# Side-chain swaps in a minibinder against a Streptomyces I36 peptidase inhibitor

The target is a family I36 peptidase inhibitor from Streptomyces sp. 3213.3.

Target sequence: MSPFASPAEQAGLTATETAALQNQVDRYLAQAGGKQMAANVIDLGGRSLMFVALPGESHPRDMTDEALVDHCALPVDYGYFCAYSRQSFTGSSIPMWNCTLYRIPWTANGSWVDNQTTGTVANFLDDSGVSRWNDDGAFNIDEDAPWYWVHWIKN

Starting binder sequence: GKYSANMTAEEFREYLEAQPPKSQLVIIRLFEQIEQPKVQKHLKILREFVKENGLEEEVEELAKQ

Co-folded model of the target and the binder:
Amino acid sequence: MSPFASPAEQAGLTATETAALQNQVDRYLAQAGGKQMAANVIDLGGRSLMFVALPGESHPRDMTDEALVDHCALPVDYGYFCAYSRQSFTGSSIPMWNCTLYRIPWTANGSWVDNQTTGTVANFLDDSGVSRWNDDGAFNIDEDAPWYWVHWIKN
Amino acid sequence: GKYSANMTAEEFREYLEAQPPKSQLVIIRLFEQIEQPKVQKHLKILREFVKENGLEEEVEELAKQ
Repeated sequence: MSPFASPAEQAGLTATETAALQNQVDRYLAQAGGKQMAANVIDLGGRSLMFVALPGESHPRDMTDEALVDHCALPVDYGYFCAYSRQSFTGSSIPMWNCTLYRIPWTANGSWVDNQTTGTVANFLDDSGVSRWNDDGAFNIDEDAPWYWVHWIKN
Repeated sequence: GKYSANMTAEEFREYLEAQPPKSQLVIIRLFEQIEQPKVQKHLKILREFVKENGLEEEVEELAKQ
């Protein structure tokens, strides 16, 4: 039994939803590594957190038993670059704020919102670490992002 | 194409019309809550888009999430 099942159920998930969430987290852990920190949060290393959405849901659930805040919950908090696992600003999310390299663990097309301080540029790096594009600075958005080649964001 | 704060009114309207419906609603919600000055000129266009497409109720429902 996952130590996170009870917190998830206390946050209002059914037993079926709790199992589905844990299965999704387990798939991300196998694919990308990291450590589970909460029912729907993975620490990807380097102060990078992924907030995991249940399959078929547009946004991560609010887990009231955790102090962890999804700064990518819409509307995106000021100061953050937010990457989303699916198009149209949906799916799992990774808030980015530390002006560092953040890994993109998804390969399907997703989306992003750059709500960092005005003019702060996010660089999009391929799997060799080469910057091939930048977003021309905050504020900016893309509802259809090419995670198949973008491996890192340097915000 | 991608959004740019330098878009003319016409370019921004075309950008909005090209977006999937889910993205349109999210973009409207985001821009109304974003305090950055770069987006203010596009807010008028967004409000017109909402009226023209009858999206007032949908936008209100997103605001409650």

Nothing here is measured in a laboratory: the structures are computed, and every outcome is a prediction.

## 1. F31Y + K38M

The binder's Phe31, in helix 2, rests against target Phe139. Its Lys38, in helix 3, lies on target Thr118 and Ala138 and hydrogen-bonds to the Ala138 backbone.

The variant is a poorer predicted binder than the starting design, which remains the incumbent. It has no reliable modelled placement, so new contacts cannot be read. A hydroxyl beside a nonpolar ring or the loss of lysine's amine could each be responsible.

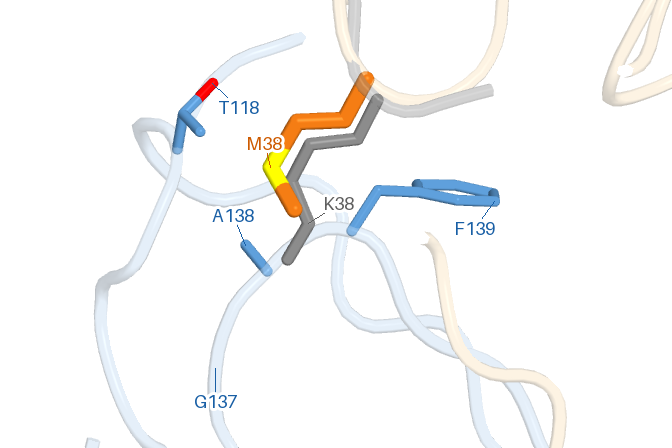
K38M near target Thr118, Ala138 and Phe139, with the old side chain gray, the new one orange and target residues blue. Dashes in these pictures mark polar contacts in a single prediction; the text follows the consensus of the predictions, so the two can differ.

## 2. K2Y

Lys2, in the binder's N-terminal loop, contacts target Trp133 and forms a salt bridge with Asp142.

This design is a far better predicted binder and becomes the incumbent. Tyr2 lies against target Trp112, Trp133, Asp135 and Asn140 and hydrogen-bonds to Asp136 and Asn140. Binder Ser4 gains hydrogen bonds to the same pair, and Ala5 pairs its backbone with target Phe139, while helix 2 gives up some contacts. Tyrosine probably offers a ring to the tryptophans and a hydroxyl to their polar neighbors, anchoring the loop better than the salt bridge does.

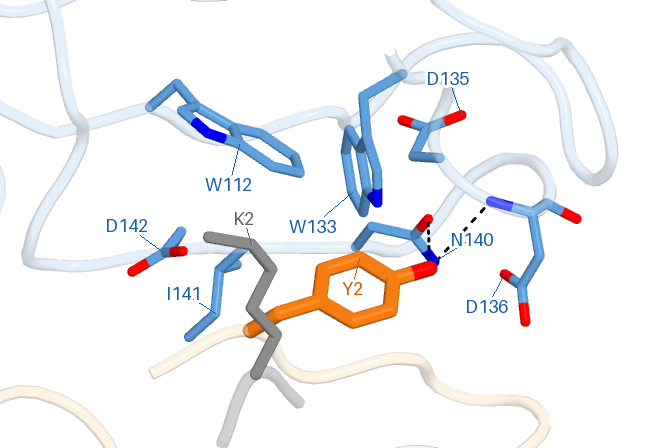
K2Y among target Trp112, Trp133, Asp136, Asn140 and Asp142.

## 3. E35D

Binder Glu35, in the loop between helices 2 and 3, has no lasting contact with the target.

The result is an equivalent predicted binder, and the swap is not kept. Asp35 only grazes target Tyr78. Binder Asn6 and Gln36 pick up contacts without evident benefit. Shortening a peripheral side chain while keeping its charge seems to matter little.

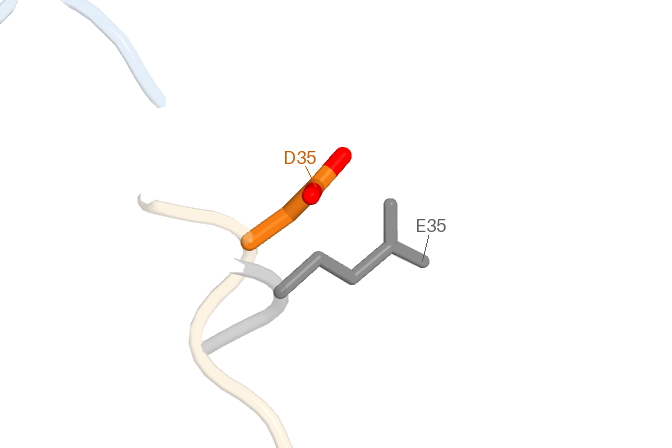
E35D, with no target residue near enough to draw.

## 4. I27L + L30F

Both positions are in binder helix 2. Ile27 brushes target Ile141, while Leu30 sits in a hydrophobic patch formed by target Pro75, Phe89, Phe139 and Ile141.

The pair gives a poorer predicted binder and is dropped. Leu27 remains marginal. Phe30 keeps the leucine's partners and adds target Leu74 and Val113, but binder Phe31 loses Ile141. The larger ring may displace its neighbor, although the swap at 27 could also contribute.

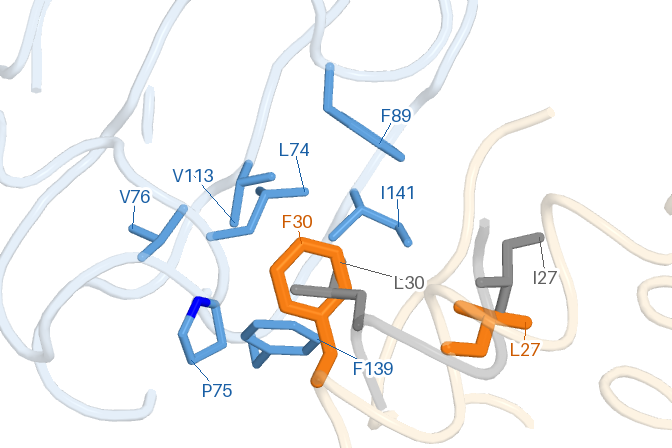
L30F and I27L near target Leu74, Pro75, Phe89, Val113, Phe139 and Ile141.

## 5. G1R

Gly1, the binder's first residue, makes a backbone hydrogen bond to target Glu143.

With this swap alone, the design is a far poorer predicted binder, so the incumbent stands. The backbone of Arg1 bonds to target Asp142 instead, and no salt bridge appears despite the nearby acids. Binder Ala5 stops packing against target Phe139, Leu30 trades Phe89 for Val113, and Phe31 loses Ile141. A long side chain here plausibly shifts the terminal loop, and helix 2 with it.

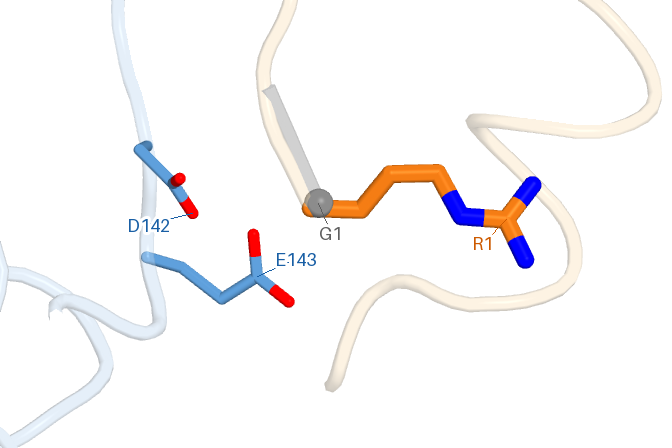
G1R beside target Asp142 and Glu143.

## 6. L30E + Q36A

Binder Leu30 lies on target Pro75, Phe89, Phe139 and Ile141. Gln36, in the loop after helix 2, makes only glancing contact with target Asn115, Thr118 and Phe139.

A far poorer predicted binder results, and neither swap is retained. Glu30 merely skims target Leu74, Val76, Phe89 and Phe139, and Ala36 has no stable partner. A carboxylate is costly to bury among nonpolar groups, which makes L30E the likelier cause, though it is not tested alone.

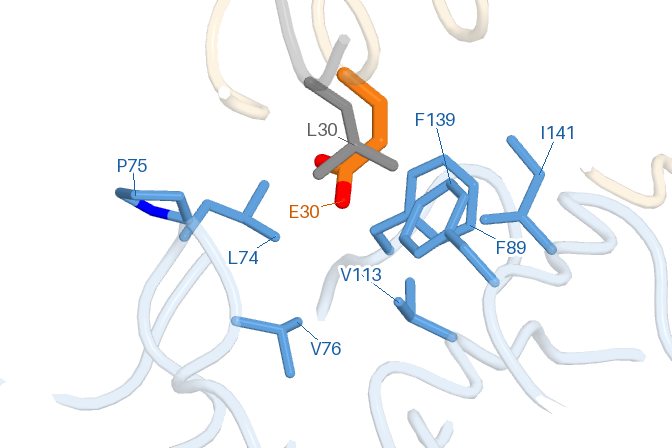
L30E facing target Pro75, Val76, Phe89, Phe139 and Ile141.

## 7. F31Y + Q36V

In the incumbent, Phe31 packs against target Phe139 and Ile141, and Gln36 lightly touches target Asn115, Thr118 and Phe139.

This variant is a poorer predicted binder and is set aside. Tyr31 keeps only faint contact with the two hydrophobic residues, and Val36 holds no consistent contact. As in design 1, the added hydroxyl may suit this nonpolar surface badly, but in both cases a second swap clouds the attribution.

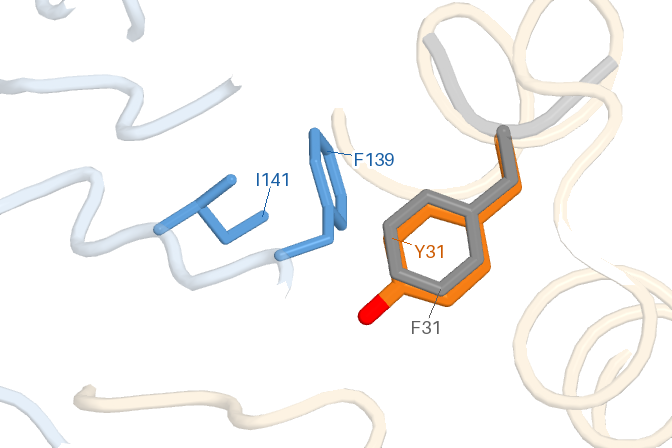
F31Y next to target Phe139 and Ile141.

## 8. S4L

Ser4, in the binder's N-terminal loop, hydrogen-bonds to target Asp136 and Asn140.

The swap yields a far poorer predicted binder and is discarded. The complex no longer settles into a dependable arrangement. Leucine has no hydroxyl and is much bulkier than serine, so it probably both removes hydrogen bonds and crowds a polar site.

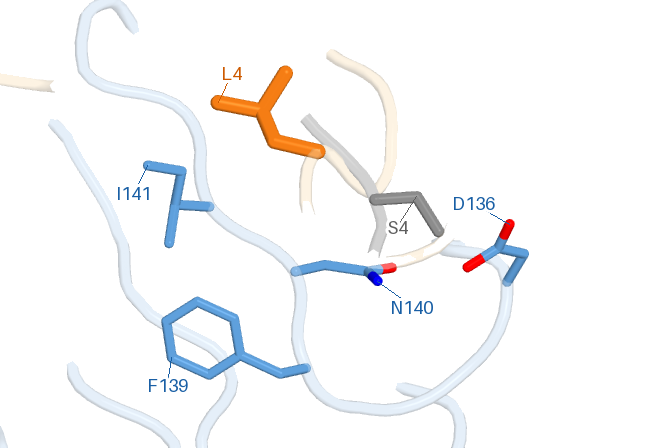
S4L, overlaid on the earlier design's pose, near target Asp136, Phe139 and Asn140.

## 9. Y2S + Q33E

Binder Tyr2 covers target Trp112, Trp133 and Asp135 and hydrogen-bonds to Asp136 and Asn140. Gln33, in helix 2, leans on target Pro75.

Together the swaps make a far poorer predicted binder, leaving the incumbent in place. The binder's position is too uncertain to assign contacts. Serine keeps a hydroxyl but lacks tyrosine's ring and reach, a likely explanation given design 2. The new charge beside Pro75 may add to the loss.

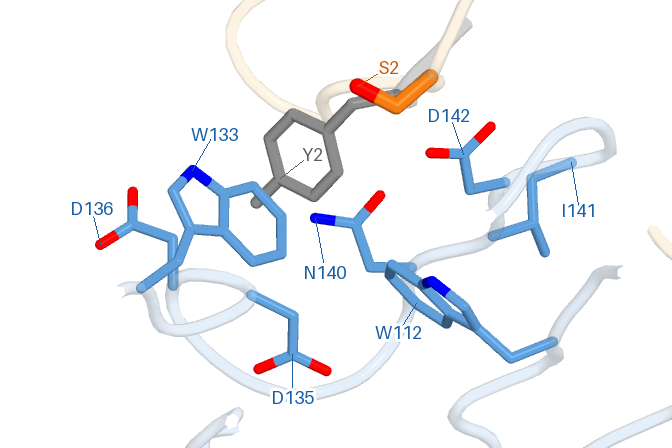
Y2S near target Trp112, Trp133, Asp136 and Asn140.

## 10. S4M + Q36N

Binder Ser4 supplies hydrogen bonds to target Asp136 and Asn140, whereas Gln36 only just reaches target Asn115, Thr118 and Phe139.

The design is a far poorer predicted binder and is not carried forward. No trustworthy docked structure emerges. The resemblance to design 8 suggests that position 4 rejects large nonpolar side chains, even flexible ones. The effect of Q36N cannot be separated out.

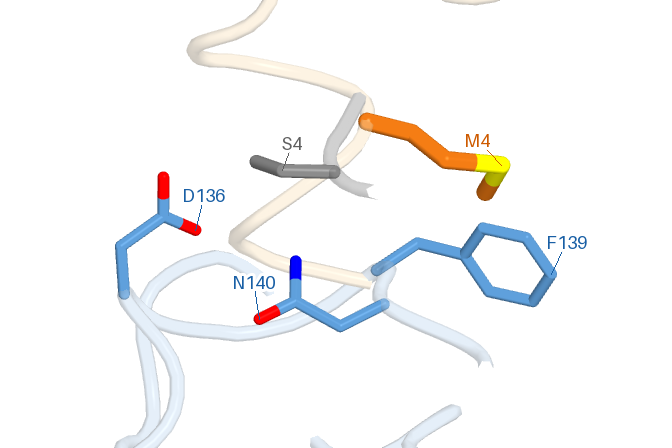
S4M, superimposed on the earlier design's pose, beside target Asp136, Phe139 and Asn140.

## 11. E35D + L46A

Neither the binder's loop residue Glu35 nor Leu46, in helix 3, is in regular contact with the target.

The combination is a better predicted binder and takes over as the incumbent. Asp35 and Ala46 also stay clear of the target. Elsewhere, binder Ile27 settles onto target Ile141 and Leu30 leaves Pro75. Since E35D alone is neutral, the gain appears to need L46A, by itself or in combination. The contacts do not explain it, though a shift in how the binder's helices pack is possible.

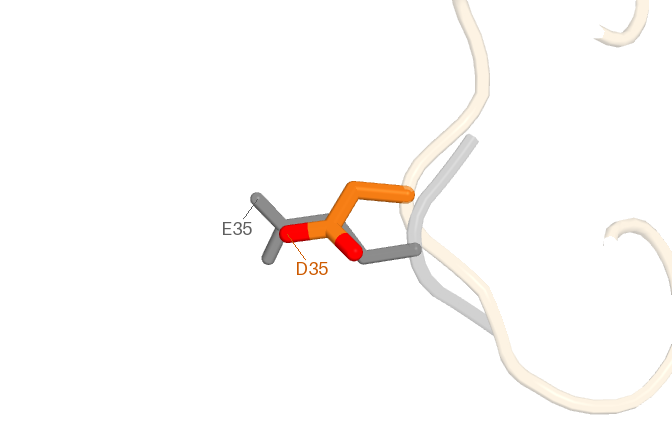
E35D, shown without target residues because none lies close enough.

## 12. Q33V + Q36N

Binder Gln33 rests on target Pro75, and in the current incumbent Gln36 hydrogen-bonds to target Asn115.

These swaps produce a better predicted binder, and both enter the incumbent. Val33 stays on Pro75, while Asn36 keeps the Asn115 bond and also packs against target Phe139. Binder Asn6 gains a hydrogen bond to target Asp136, and Lys38 gains contact with Thr118. Valine may match the nonpolar proline ring, and the shorter amide may let the loop sit closer, but neither swap can be credited alone.

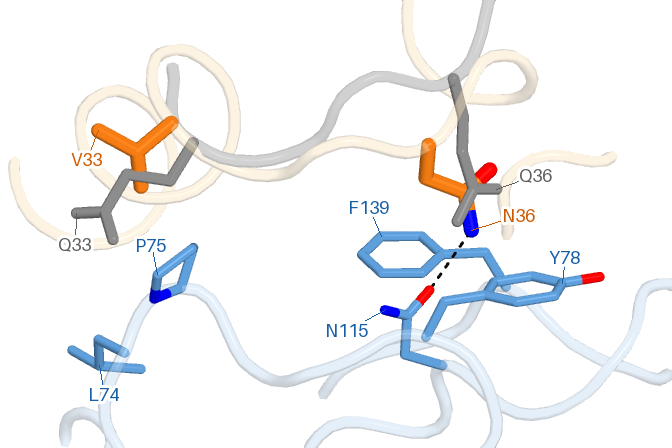
Q36N and Q33V near target Leu74, Pro75, Tyr78, Asn115 and Phe139.

## 13. Y2R + Y3M

Binder Tyr2 occupies the site formed by target Trp112, Trp133, Asp135, Asp136 and Asn140. Tyr3 lies on target Phe139 and Ile141 and shares a backbone hydrogen bond with the latter, a strand residue.

The outcome is a far poorer predicted binder, and both tyrosines stay. The variant's binding mode is unresolved. Removing both rings probably leaves too little packing to hold the loop against the target strand, and arginine's charge does not appear to compensate.

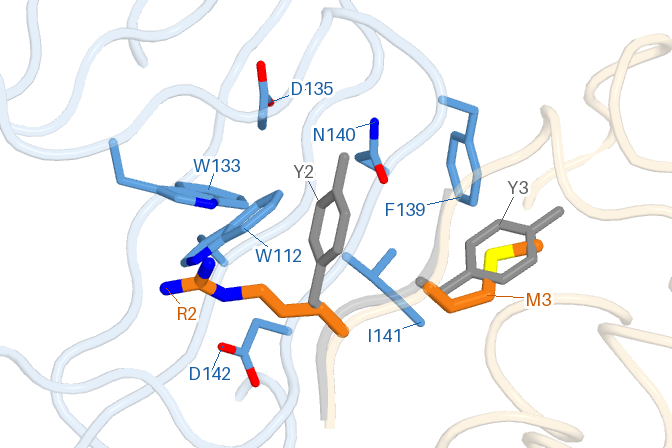
Y2R and Y3M near target Trp112, Trp133, Phe139, Asn140 and Ile141.

## 14. G1K + L30F

The backbone of binder Gly1 now hydrogen-bonds to target Asp142 and Glu143, and Leu30 contacts target Phe89 and Ile141.

This is a far poorer predicted binder than the incumbent, which is retained. Lys1 scarcely reaches Asp142, and Phe30 moves onto target Leu74, Val113 and Phe139. Binder Tyr2 slides toward Asp142, losing Asp135 and its bond to the Asp136 backbone, and Asn6 also releases Asp136. The disturbed terminal loop recalls G1R, while L30F recalls design 4, so both swaps may contribute.

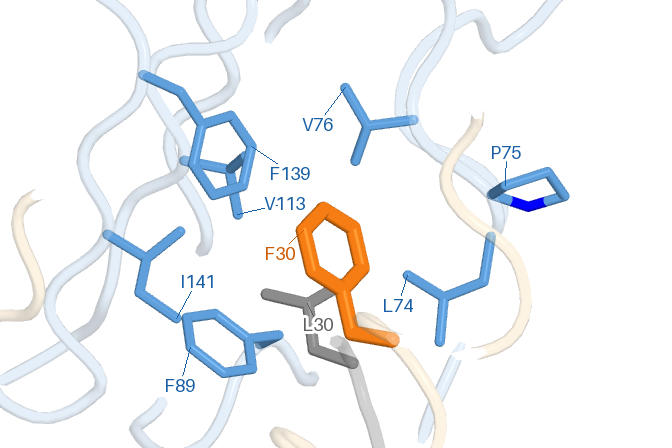
L30F among target Leu74, Phe89, Val113, Phe139 and Ile141.

## 15. V33M + K38A

Binder Val33 touches target Pro75, and Lys38 lies against target Thr118.

The variant is a comparable predicted binder and does not replace the incumbent. Met33 spans target Leu74 and Pro75, Ala38 just brushes Phe139, and binder Asn36 loses its Phe139 contact. Either both positions are tolerant or a small gain offsets a small loss.

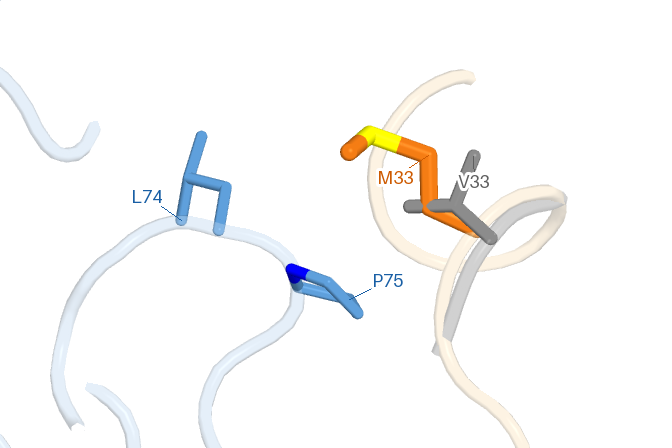
V33M beside target Leu74 and Pro75.

## 16. V26L + N36L

Val26, in binder helix 2, sits on target Ser88 and Phe89. Asn36 hydrogen-bonds to target Asn115 and contacts Phe139.

A far poorer predicted binder emerges, and the swaps are rejected. Leu26 retains only a trace of contact with Ser88, and Leu36 keeps Phe139 but lacks the hydrogen bond. Binder Leu30 and Phe31 gain hydrophobic contacts, yet Asn6 and Ser23 lose their bonds to target Asp136 and Glu143, and Ile27 leaves Ile141. The added packing seemingly cannot make up for these losses.

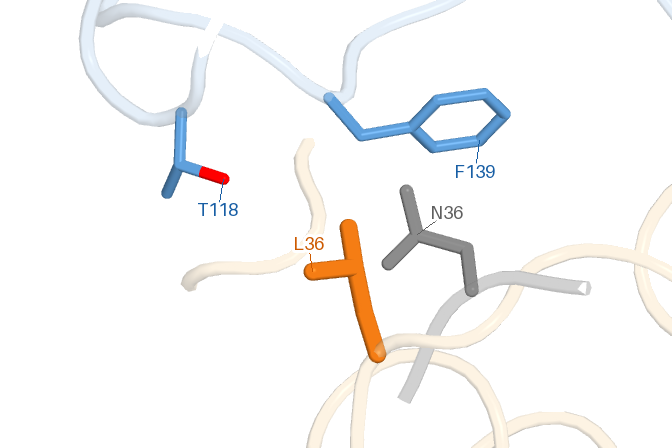
N36L near target Thr118 and Phe139, with the old binder overlaid on the new pose.

## 17. V26T + N36L

The same binder positions change: Val26, on target Ser88 and Phe89, and Asn36, which engages target Asn115 and Phe139.

This design too is a far poorer predicted binder, and the incumbent is unchanged. Thr26 keeps Phe89, while Leu36 contacts target Thr118, which binder Lys38 no longer touches. Binder Ser23 switches its hydrogen bond from target Glu143 to Ser88. The shared N36L suggests that losing the amide matters, but both replacements for Val26 could also be harmful.

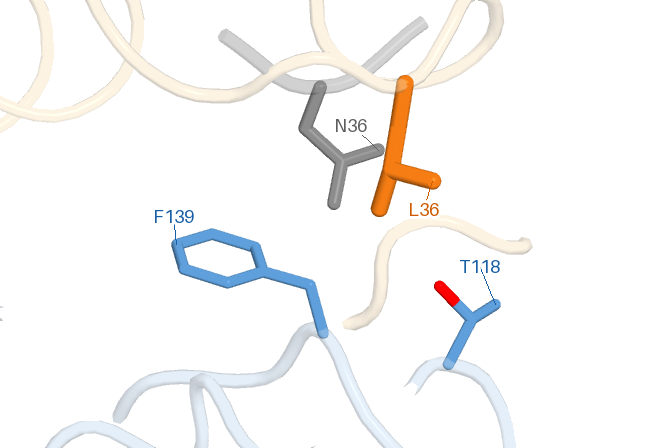
N36L beside target Thr118 and Phe139, with the old binder superimposed on the new pose.

## The best design and what the target favors

Design 12 is the best overall. It carries K2Y + Q33V + E35D + Q36N + L46A, has a confidently modelled interface and is a far better predicted binder than the start.

Final binder sequence: GYYSANMTAEEFREYLEAQPPKSQLVIIRLFEVIDNPKVQKHLKIAREFVKENGLEEEVEELAKQ

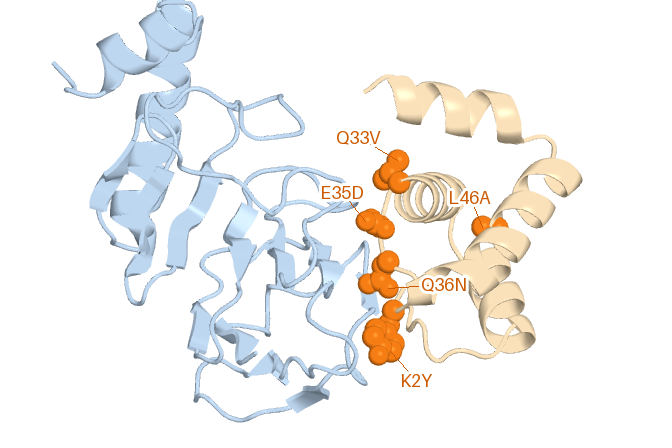
The whole final complex, with the target pale blue, the binder pale orange and side chains that differ from the start as orange spheres.

The predictions favor an N-terminal loop laid closely along target residues 136 to 143. Single swaps support glycine over arginine at binder position 1, tyrosine at 2 to meet target Trp112 and Trp133, and a small polar serine at 4 for Asp136 and Asn140. Tyr3 and Ala5 add packing and backbone pairing with target Ile141 and Phe139.

Evidence for the rest comes from paired swaps and is less certain. The target's hydrophobic surface around Phe89, Phe139 and Ile141 appears to prefer the binder's nonpolar Val26, Ile27, Leu30 and Phe31, with Ile34 and Val39 also covering Phe139. A short amide at 36 suits target Asn115, and valine or methionine at 33 suits Pro75. Positions 35 and 38 look more permissive, and alanine at 46 may help indirectly.

The predictions disfavor long basic side chains at binder position 1, loss of the ring at 2, nonpolar bulk at 4, glutamate or phenylalanine at 30, tyrosine at 31 and nonpolar residues at 36.